Nanobody edits at the interface with RcsC

The target is the sensor histidine kinase RcsC from Bacteroidota, possibly a single domain of it: MRELLFTDFSSSSGGKIYNWAGKTILIAEDTDCSFLYLKTVLRNTAASILWASTGQEAINLVREHKEIDVILMDINMPGISGFEATVGIHSIRPSIPVIAQTAYVHDNEVELCYASGCIDYIPKPIDKNLLLEKLSVFLGAGVPKPQKEISG

The starting nanobody, numbered sequentially along its chain: QVQLQESGGGLVQPGGSLRLSCAASGLTDSIYAMGWFRQAPGKEREFVAMIVVSTGRADYADSVKGRFTISRDNGKNTVYLQMDSLKPEDTAVYYCAANEYDERGRPRGGIYASWGQGTQVTVSS

Predicted complex (target, then binder):
């Protein structure tokens, strides 16, 4: 299998540039490796990134930071769950969109995500292009990359 | 609109049990999930439990897991919170709340829009 198939997968979403300068993303993720991956995916967007390693820390950061535009919430963190954290966040600021990160897309976890107040979810392992597309709903649409041509 | 009325609060000794009820009336078909919240004097209101009305799936605050159980009475639009092994730290006003579908039939993102007036639970010796 060659990289041509990779190119086919990326051309529908990987052909976009996202500029989220002035936007702030809170990432709630308990492991350094998972956080580093998400930070790397978002590297070229110019978004500001805040990191919470627990659900309680995510609530505290929302209380302290009025500039947060969107939250990526890992549901499975030690201590309080991402469900409880999401409910707590929305009691402070009901309008902040929360996107759940979930490993269990085929069970009732998605229903609990919505019941806690999440506006959307993304399954693990997180696909880079899908994440950027979901975030763009709240942070701004991407634009096509310059000089990319497709002759028909 | 949805109206919510709590009942079942009271005074109980540590280790005791209470069952709270929340009756929903009005446009109850708009309810996606129902939850219980509590507020102790001088503290912020905190989440206790929630239940998805269509499936009965529930989740709980870490502080009450294993002691509290949320359930729904089919056909009566009533939600219950069974509280066992009560501790003085559970003393609070308990509120019922509803998360409703939006006008397009989708869950509203994170808004418990309808609230009851609360019922007092006091756990003391």
């Amino acid at each position: 299998m060659r990289e041509l198939l990779f190119t086919d997968f990326s051309s529908s979403s990987g052909g976009k540039i996202y500029n989220w300068a002035g936007k702030t993303i809170l990432i709630a993720e308990d492991t350094d490796c998972s956080f580093l991956y998400l930070k790397t995916v978002l590297r070229n967007t110019a978004a500001s990134i805040l990191w919470a390693s627990t659900g309680q820390e995510a609530i505290n950061l929302v209380r302290e930071h009025k500039e947060i535009d969107v939250i990526l919430m890992d549901i499975n963190m030690p201590g309080i769950s991402g469900f409880e954290a999401t409910v707590g966040i929305h009691s402070i600021r009901p309008s902040i969109p929360v996107i759940a990160q979930t490993a269990y897309v085929h069970d009732n976890e998605v229903e609990l995500c919505y019941a806690s107040g999440c506006i959307d979810y993304i399954p693990k392992p997180i696909d880079k292009n899908l994440l950027l597309e979901k975030l763009s709903v709240f942070l701004g649409a991407g634009v096509p990359k310059p000089q990319k041509e497709i002759s028909g | 609109q949805v109206q919510l009325q709590e009942s079942g609060g009271g005074l109980v000794q540590p280790g005791g049990s209470l069952r709270l009820s929340c009756a929903a009336s009005g446009l109850t078909d708009s309810i996606y999930a129902m939850g219980w919240f509590r507020q102790a004097p001088g503290k912020e209101r905190e989440f206790v439990a929630m239940i998805v009305v269509s499936t009965g799936r529930a989740d709980y605050a870490d502080s009450v897991k294993g002691r509290f159980t949320i359930s729904r009475d089919n056909g009566k639009n009533t939600v219950y919170l069974q509280m066992d092994s009560l501790k003085p730290e559970d003393t609070a006003v308990y509120y019922c709340a509803a998360n409703e579908y939006d006008e397009r039939g989708r869950p509203r993102g994170g808004i418990y829009a309808s609230w009851g007036q609360g019922t007092q639970v006091t756990v003391s010796s």

Every structure and binding outcome here comes from computation, and none from measurement.

Trial 1. Would Arg57Ala, in the binder's CDR2, be a gain or a loss for binding? Result: A large predicted gain. Arginine rests against the target's Asn108, while alanine keeps that contact and adds Leu112. Trading a long, charged side chain for a methyl group probably lets the loop sit closer to this partly hydrophobic helical surface. The edited design becomes the template, the best design so far.

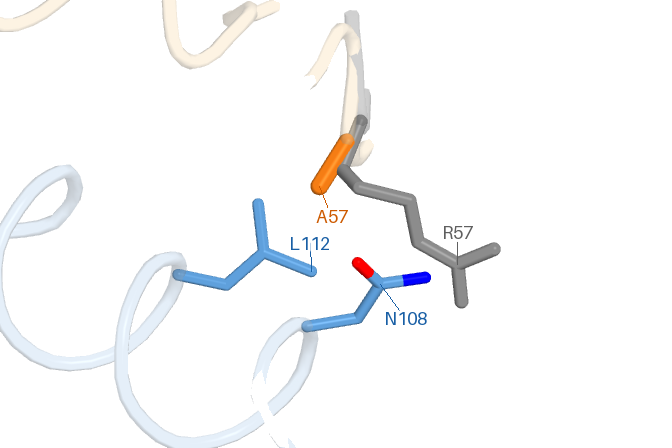
Arg57Ala beside Asn108 and Leu112, with the old side chain gray, the new one orange and the target's residues blue. The close-ups each come from a single predicted structure, whose polar contacts are dashed; the text follows the consensus of the predictions, so the two can differ.

Trial 2. How does Thr55Ser/Asn99Lys, in CDR2 and CDR3, compare with the template? Result: It is predicted to outperform the template. Serine keeps threonine's hydrogen bond to the target's Glu111 but not its packing there. Lysine replaces asparagine's hydrogen bond to the target's Ala115 backbone with packing against that residue. The binder's Ile111 also gains contact with the target's His90 and Pro94, suggesting that CDR3 settles differently. Neither edit can be credited alone, and both are carried forward.

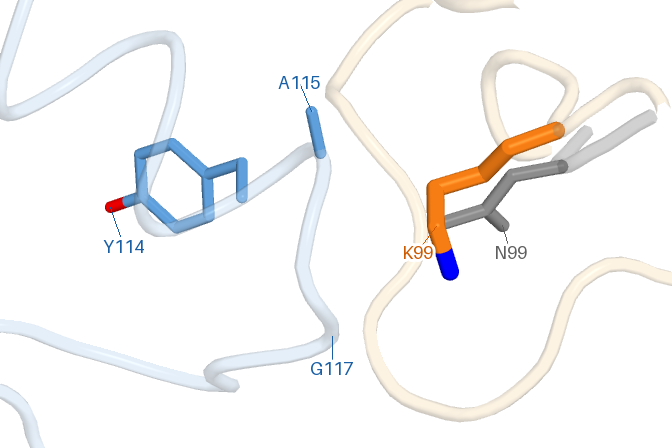
Asn99Lys, shown with the target's Tyr114, Ala115 and Gly117.

Trial 3. In short, what is the expected effect of Tyr32Gly/Lys99Gly, in CDR1 and CDR3? Result: It is expected to diminish binding. Tyr32 hydrogen-bonds to the target's Glu111 backbone and lies against Glu111, Tyr114 and Ala115, which Lys99 also touches. Neither glycine holds a lasting contact. The binder's Arg106 and Pro107 find new interactions, but its Gly110 loses a backbone bond to the target's Gly117, and its Asp59 leaves the target's Leu112. The new contacts apparently cannot repay these losses, and the template stays.

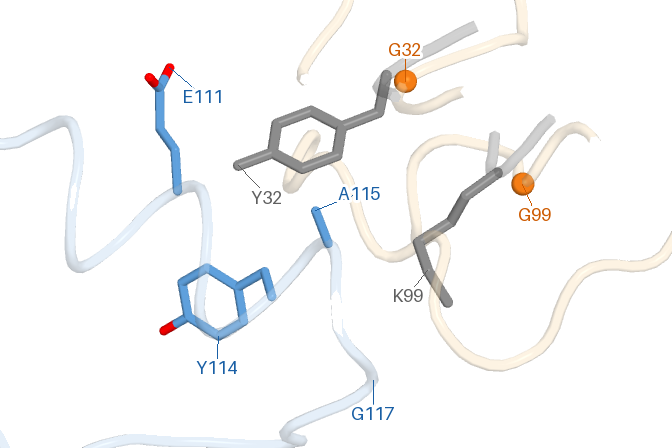
Tyr32Gly/Lys99Gly, shown with the target's Glu111, Tyr114, Ala115 and Gly117.

Trial 4. Does Gly109Pro/Ile111Pro, both in CDR3, strengthen binding? Result: Yes, predicted binding is stronger. Gly109 only grazes the target's loop from Gly117 to Ile119, whereas proline packs against Ile119. Pro111 keeps isoleucine's contacts with the target's His90 and Pro94. Proline offers a nonpolar ring and restricts the backbone, so the pair may hold CDR3 in a shape that fits. Their separate shares are unknown, and both join the template.

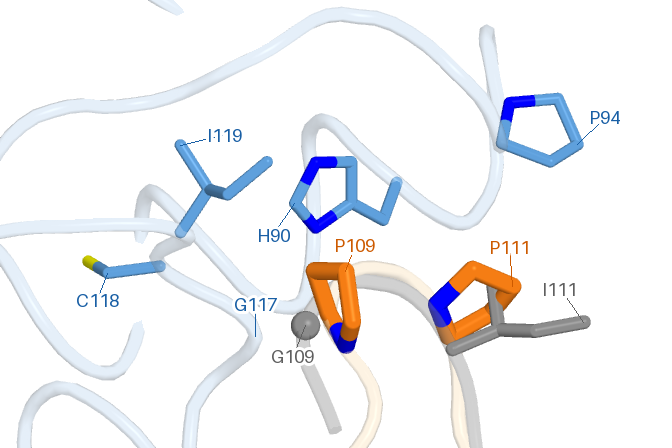
Gly109Pro/Ile111Pro, shown with the target's His90, Pro94, Gly117, Cys118 and Ile119.

Trial 5. Would Ser54Ile/Pro111Gly, in CDR2 and CDR3, be a gain or a loss? Result: A large predicted loss. In the template, Ser54 just brushes the target's Glu111, and Pro111 sits against the target's His90 and Pro94. The variant has no reliable binding pose, so its contacts cannot be read. Glycine may cost both packing and loop stiffness, or isoleucine may be unwelcome beside a charged residue. Neither edit is kept.

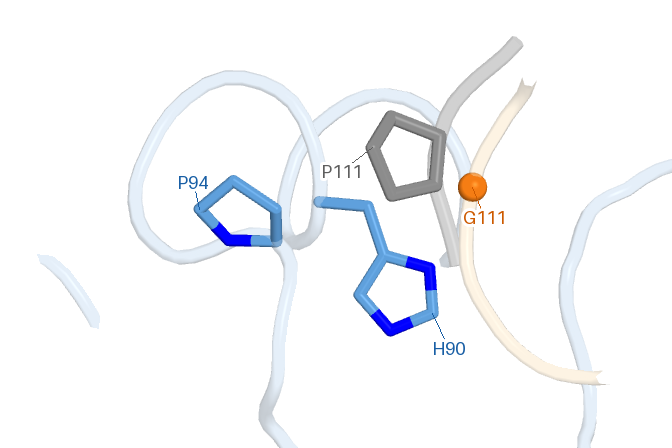
Pro111Gly, shown with the target's His90 and Pro94.

Trial 6. How does Asp59Pro/Tyr112Glu, in CDR2 and CDR3, compare with the template? Result: It is predicted to fall far short. Asp59 hydrogen-bonds to the target's Ser81 and lies against Phe83 and Leu112. The binder's Tyr112 both touches the target's Ala115 and bonds to its backbone. With the edits, the binder cannot be placed with confidence. Proline's side chain cannot hydrogen-bond, and glutamate replaces a ring with a charge that cannot donate a bond to a backbone carbonyl. Either could be responsible, and both are dropped.

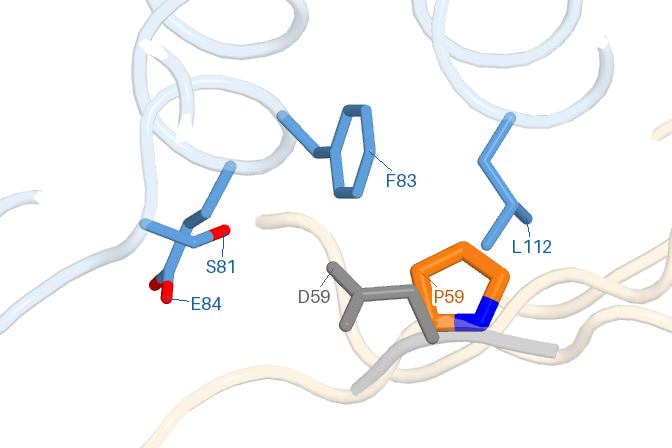
Asp59Pro laid onto the earlier design's pose, with the target's Ser81, Phe83, Glu84 and Leu112.

Trial 7. What effect is Lys99Tyr, in CDR3, expected to have? Result: It is expected to diminish binding sharply. Lysine packs against the target's Ala115, but with tyrosine no dependable pose emerges. A broad, rigid ring may not fit where a slender chain does, or the lost positive charge may matter. The template keeps lysine.

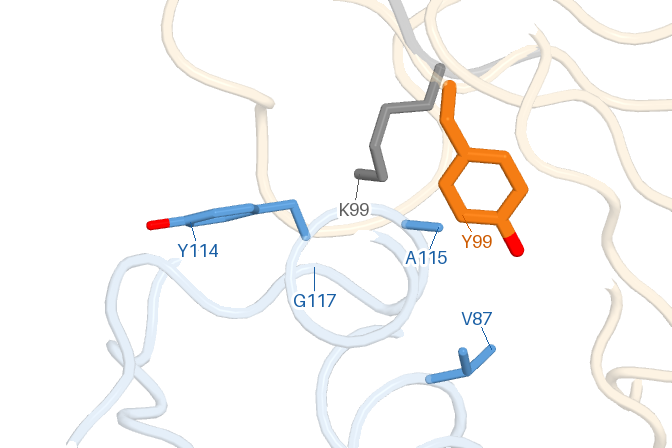
Lys99Tyr laid onto the earlier design's pose, with the target's Val87, Tyr114, Ala115 and Gly117.

Trial 8. Does Ser55Thr/Lys99Trp, in CDR2 and CDR3, strengthen binding? Result: No, predicted binding gets much weaker. The template's Ser55 bonds to the target's Glu111 and its Lys99 touches Ala115, while the variant's placement is uncertain. Threonine makes the same hydrogen bond in the starting design, so tryptophan, another large uncharged side chain at 99, is the likelier cause. The pair is set aside.

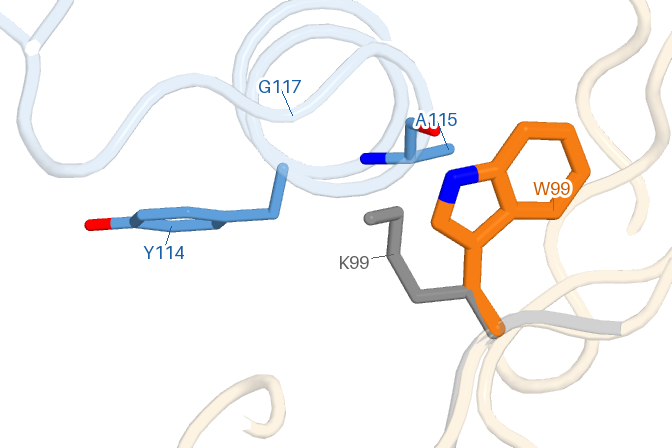
Lys99Trp laid onto the earlier design's pose, with the target's Tyr114, Ala115 and Gly117.

Trial 9. Would Lys99Met, in CDR3, be a gain or a loss? Result: A large predicted loss. Methionine might seem able to copy lysine's packing on the target's Ala115, yet the variant finds no convincing pose. It is unbranched and close to lysine in size, so ring bulk cannot be the whole story at 99. Lysine's charged tip may matter, although its contacts do not show how. Lysine stays.

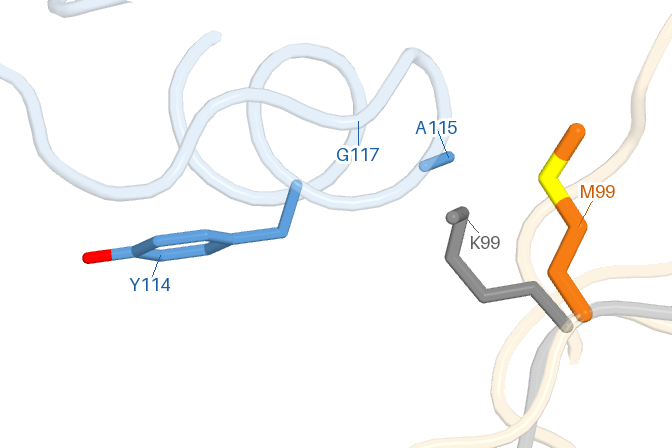
Lys99Met laid onto the earlier design's pose, with the target's Tyr114, Ala115 and Gly117.

Trial 10. How does Gly110Ser, in CDR3, compare with the template? Result: It is predicted to perform far worse. Glycine forms a backbone-to-backbone hydrogen bond with the target's Gly117, whereas serine loses it and only skims Pro94. The binder's Pro111 also leaves the target's His90, and its Asp59 leaves Leu112, though its Tyr32 gains packing on the target's Glu111. The close backbone approach probably needs glycine's small size or unusual backbone angles. Glycine is retained.

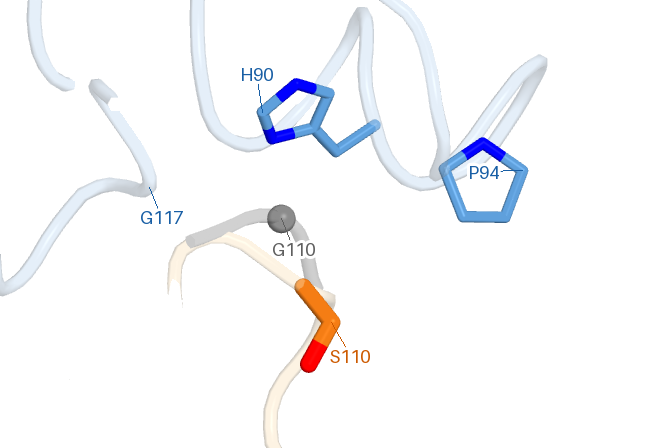
Gly110Ser, shown with the target's His90, Pro94 and Gly117.

Trial 11. What is the expected effect of Ala57Tyr, in CDR2? Result: It is expected to diminish binding greatly. Alanine fits against the target's Asn108 and Leu112, but tyrosine makes no consistent target contact. Over in CDR3, the binder's Tyr112 also stops packing on the target's Ala115. Since both arginine and tyrosine fare much worse than alanine, this spot seems to have little room. The template is unchanged.

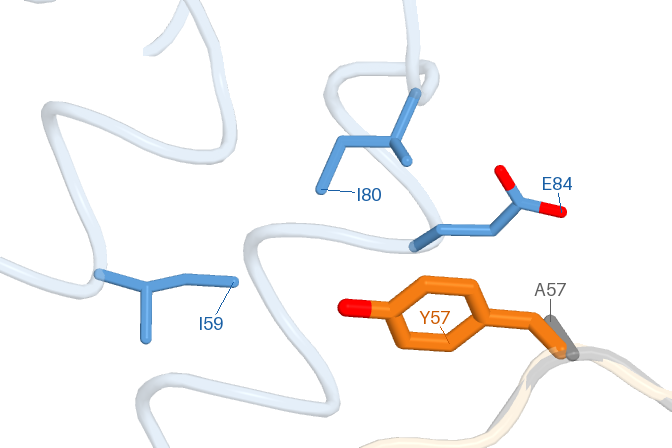
Ala57Tyr, with the old binder laid onto the new pose and the target's Ile59, Ile80 and Glu84 drawn.

Trial 12. Does Lys99Tyr/Tyr112Leu, both in CDR3, strengthen binding? Result: No, binding is predicted to be much weaker. Both original residues touch the target's Ala115, and Tyr112 adds a hydrogen bond to its backbone, which a leucine side chain cannot supply. The variant yields no trustworthy pose. Lys99Tyr does this alone, so leucine offers no rescue, but its own effect is unknown. Neither edit goes forward.

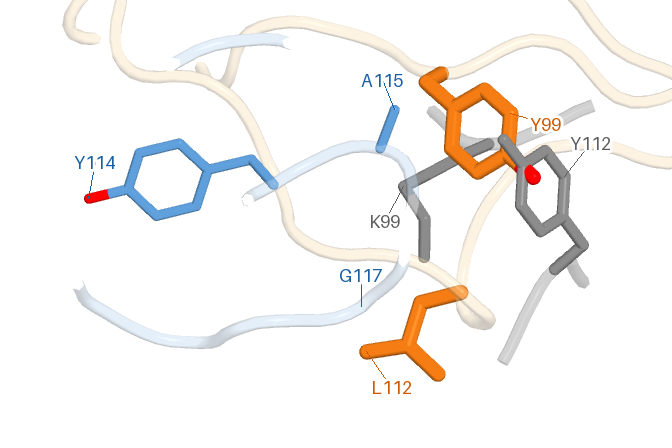
Lys99Tyr/Tyr112Leu, shown with the target's Tyr114, Ala115 and Gly117.

Trial 13. Would Pro111Tyr, in CDR3, be a gain or a loss? Result: Neither one, as predicted binding is about the same. Tyrosine keeps proline's contacts with the target's His90 and Pro94, reaches Ser91 and adds a backbone bond to Pro94. Meanwhile the binder's neighboring Tyr112 loses its packing on the target's Ala115. There appears to be room for a large ring here, but the gains and losses may cancel. The template keeps proline.

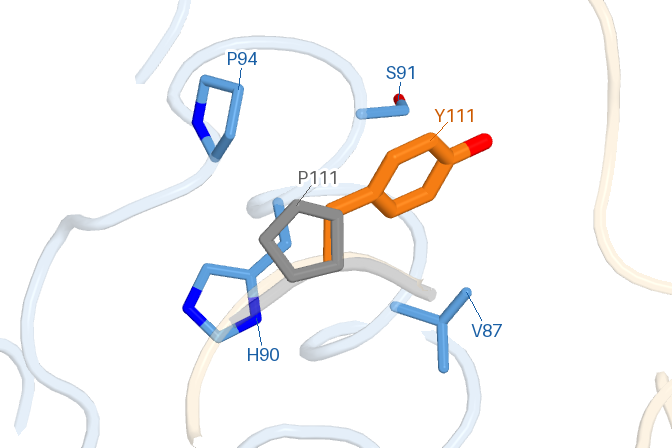
Pro111Tyr, shown with the target's Val87, His90, Ser91 and Pro94.

Trial 14. How does Pro111Thr, in CDR3, compare with the template? Result: It is predicted to underperform the template. Threonine preserves the packing on the target's His90 and Pro94 and even adds a backbone bond to Pro94, so the contacts do not explain the decline. Perhaps it supplies neither proline's rigidity nor tyrosine's broad surface. The edit is dropped.

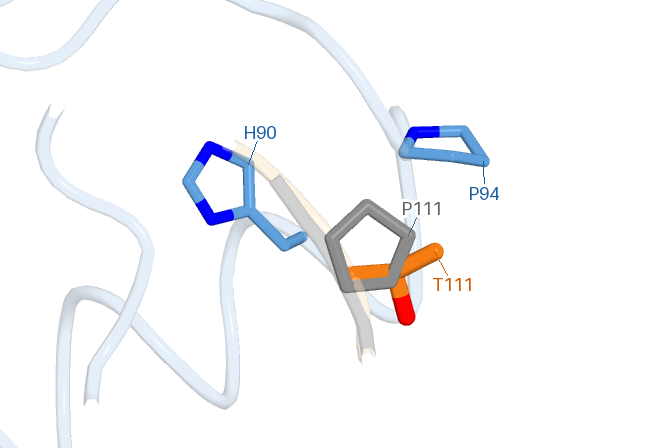
Pro111Thr, shown with the target's His90 and Pro94.

Trial 15. What effect is Val52His/Gly110Tyr, in CDR2 and CDR3, expected to have? Result: It is expected to diminish binding sharply. Val52 rests against the target's Glu111 and Gly110 bonds to the Gly117 backbone, but the variant has no well-defined pose. Since even serine is costly at 110, tyrosine there is a likely cause, though histidine might also crowd the target's helix. The template stands.

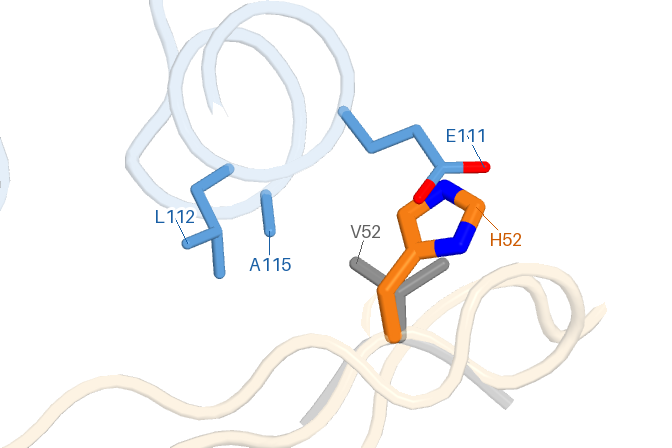
Val52His laid onto the earlier design's pose, with the target's Glu111, Leu112 and Ala115.

Trial 16. Does Ala33Leu/Gly110Ser, in CDR1 and CDR3, strengthen binding? Result: No, predicted binding gets far weaker. Ala33 sits against the target's Ala115, and Gly110 pairs with the backbone of Gly117. After the edits, no binding arrangement is predicted with confidence. Gly110Ser alone is very damaging but still leaves a pose, so leucine may add crowding at Ala115. Neither edit is adopted.

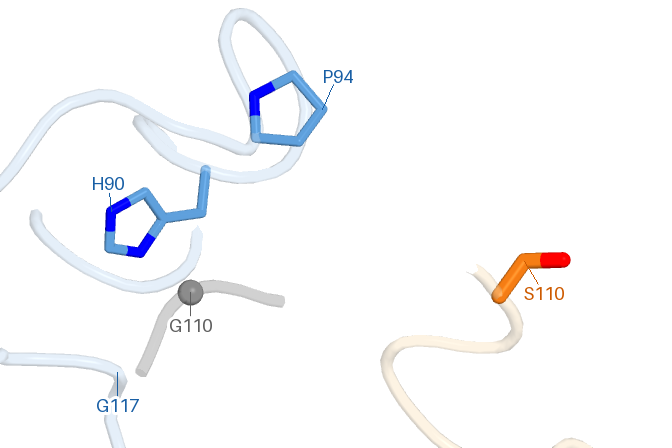
Gly110Ser laid onto the earlier design's pose, with the target's His90, Pro94 and Gly117.

The best design overall is the template from trial 4, carrying Thr55Ser/Arg57Ala/Asn99Lys/Gly109Pro/Ile111Pro. It is predicted to bind far better than the starting nanobody, with a confidently modelled interface.

Its sequence is: QVQLQESGGGLVQPGGSLRLSCAASGLTDSIYAMGWFRQAPGKEREFVAMIVVSSGAADYADSVKGRFTISRDNGKNTVYLQMDSLKPEDTAVYYCAAKEYDERGRPRPGPYASWGQGTQVTVSS

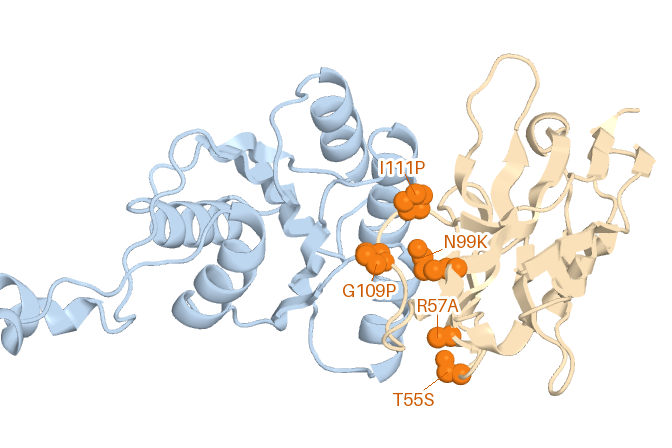
The whole final complex, with the target pale blue, the binder pale orange and the side chains that differ from the start as orange spheres.

The predictions favor a close fit around the target's helical stretch from Asn108 to Ser116. The binder's Tyr32, Ala33, Met50, Lys99 and Tyr112 converge on Ala115, with both tyrosines bonding to the target's backbone. Lysine is the preferred residue at 99, while tyrosine and methionine there are heavily penalized, as tryptophan probably is. In CDR2, the predictions favor a small side chain at 57, the clearest single gain. They are also consistent with keeping a hydroxyl at 55 for the target's Glu111 and aspartate at 59 for its Ser81.

At the tip of CDR3, the favored pattern is Pro109, Gly110, Pro111. Glycine pairs with the target's Gly117 backbone, while the prolines cover its Ile119, His90 and Pro94. Position 111 accepts tyrosine about equally well, but threonine less so. The framework completes the modelled interface, though no trial edits it: the binder's Phe37 and Phe47 cover the target's Val87, and its Glu44 forms a salt bridge with Arg63.

Above all, the predictions argue against bulk at 57, large uncharged residues at 99, a side chain at 110, and stripping both 32 and 99 to glycine.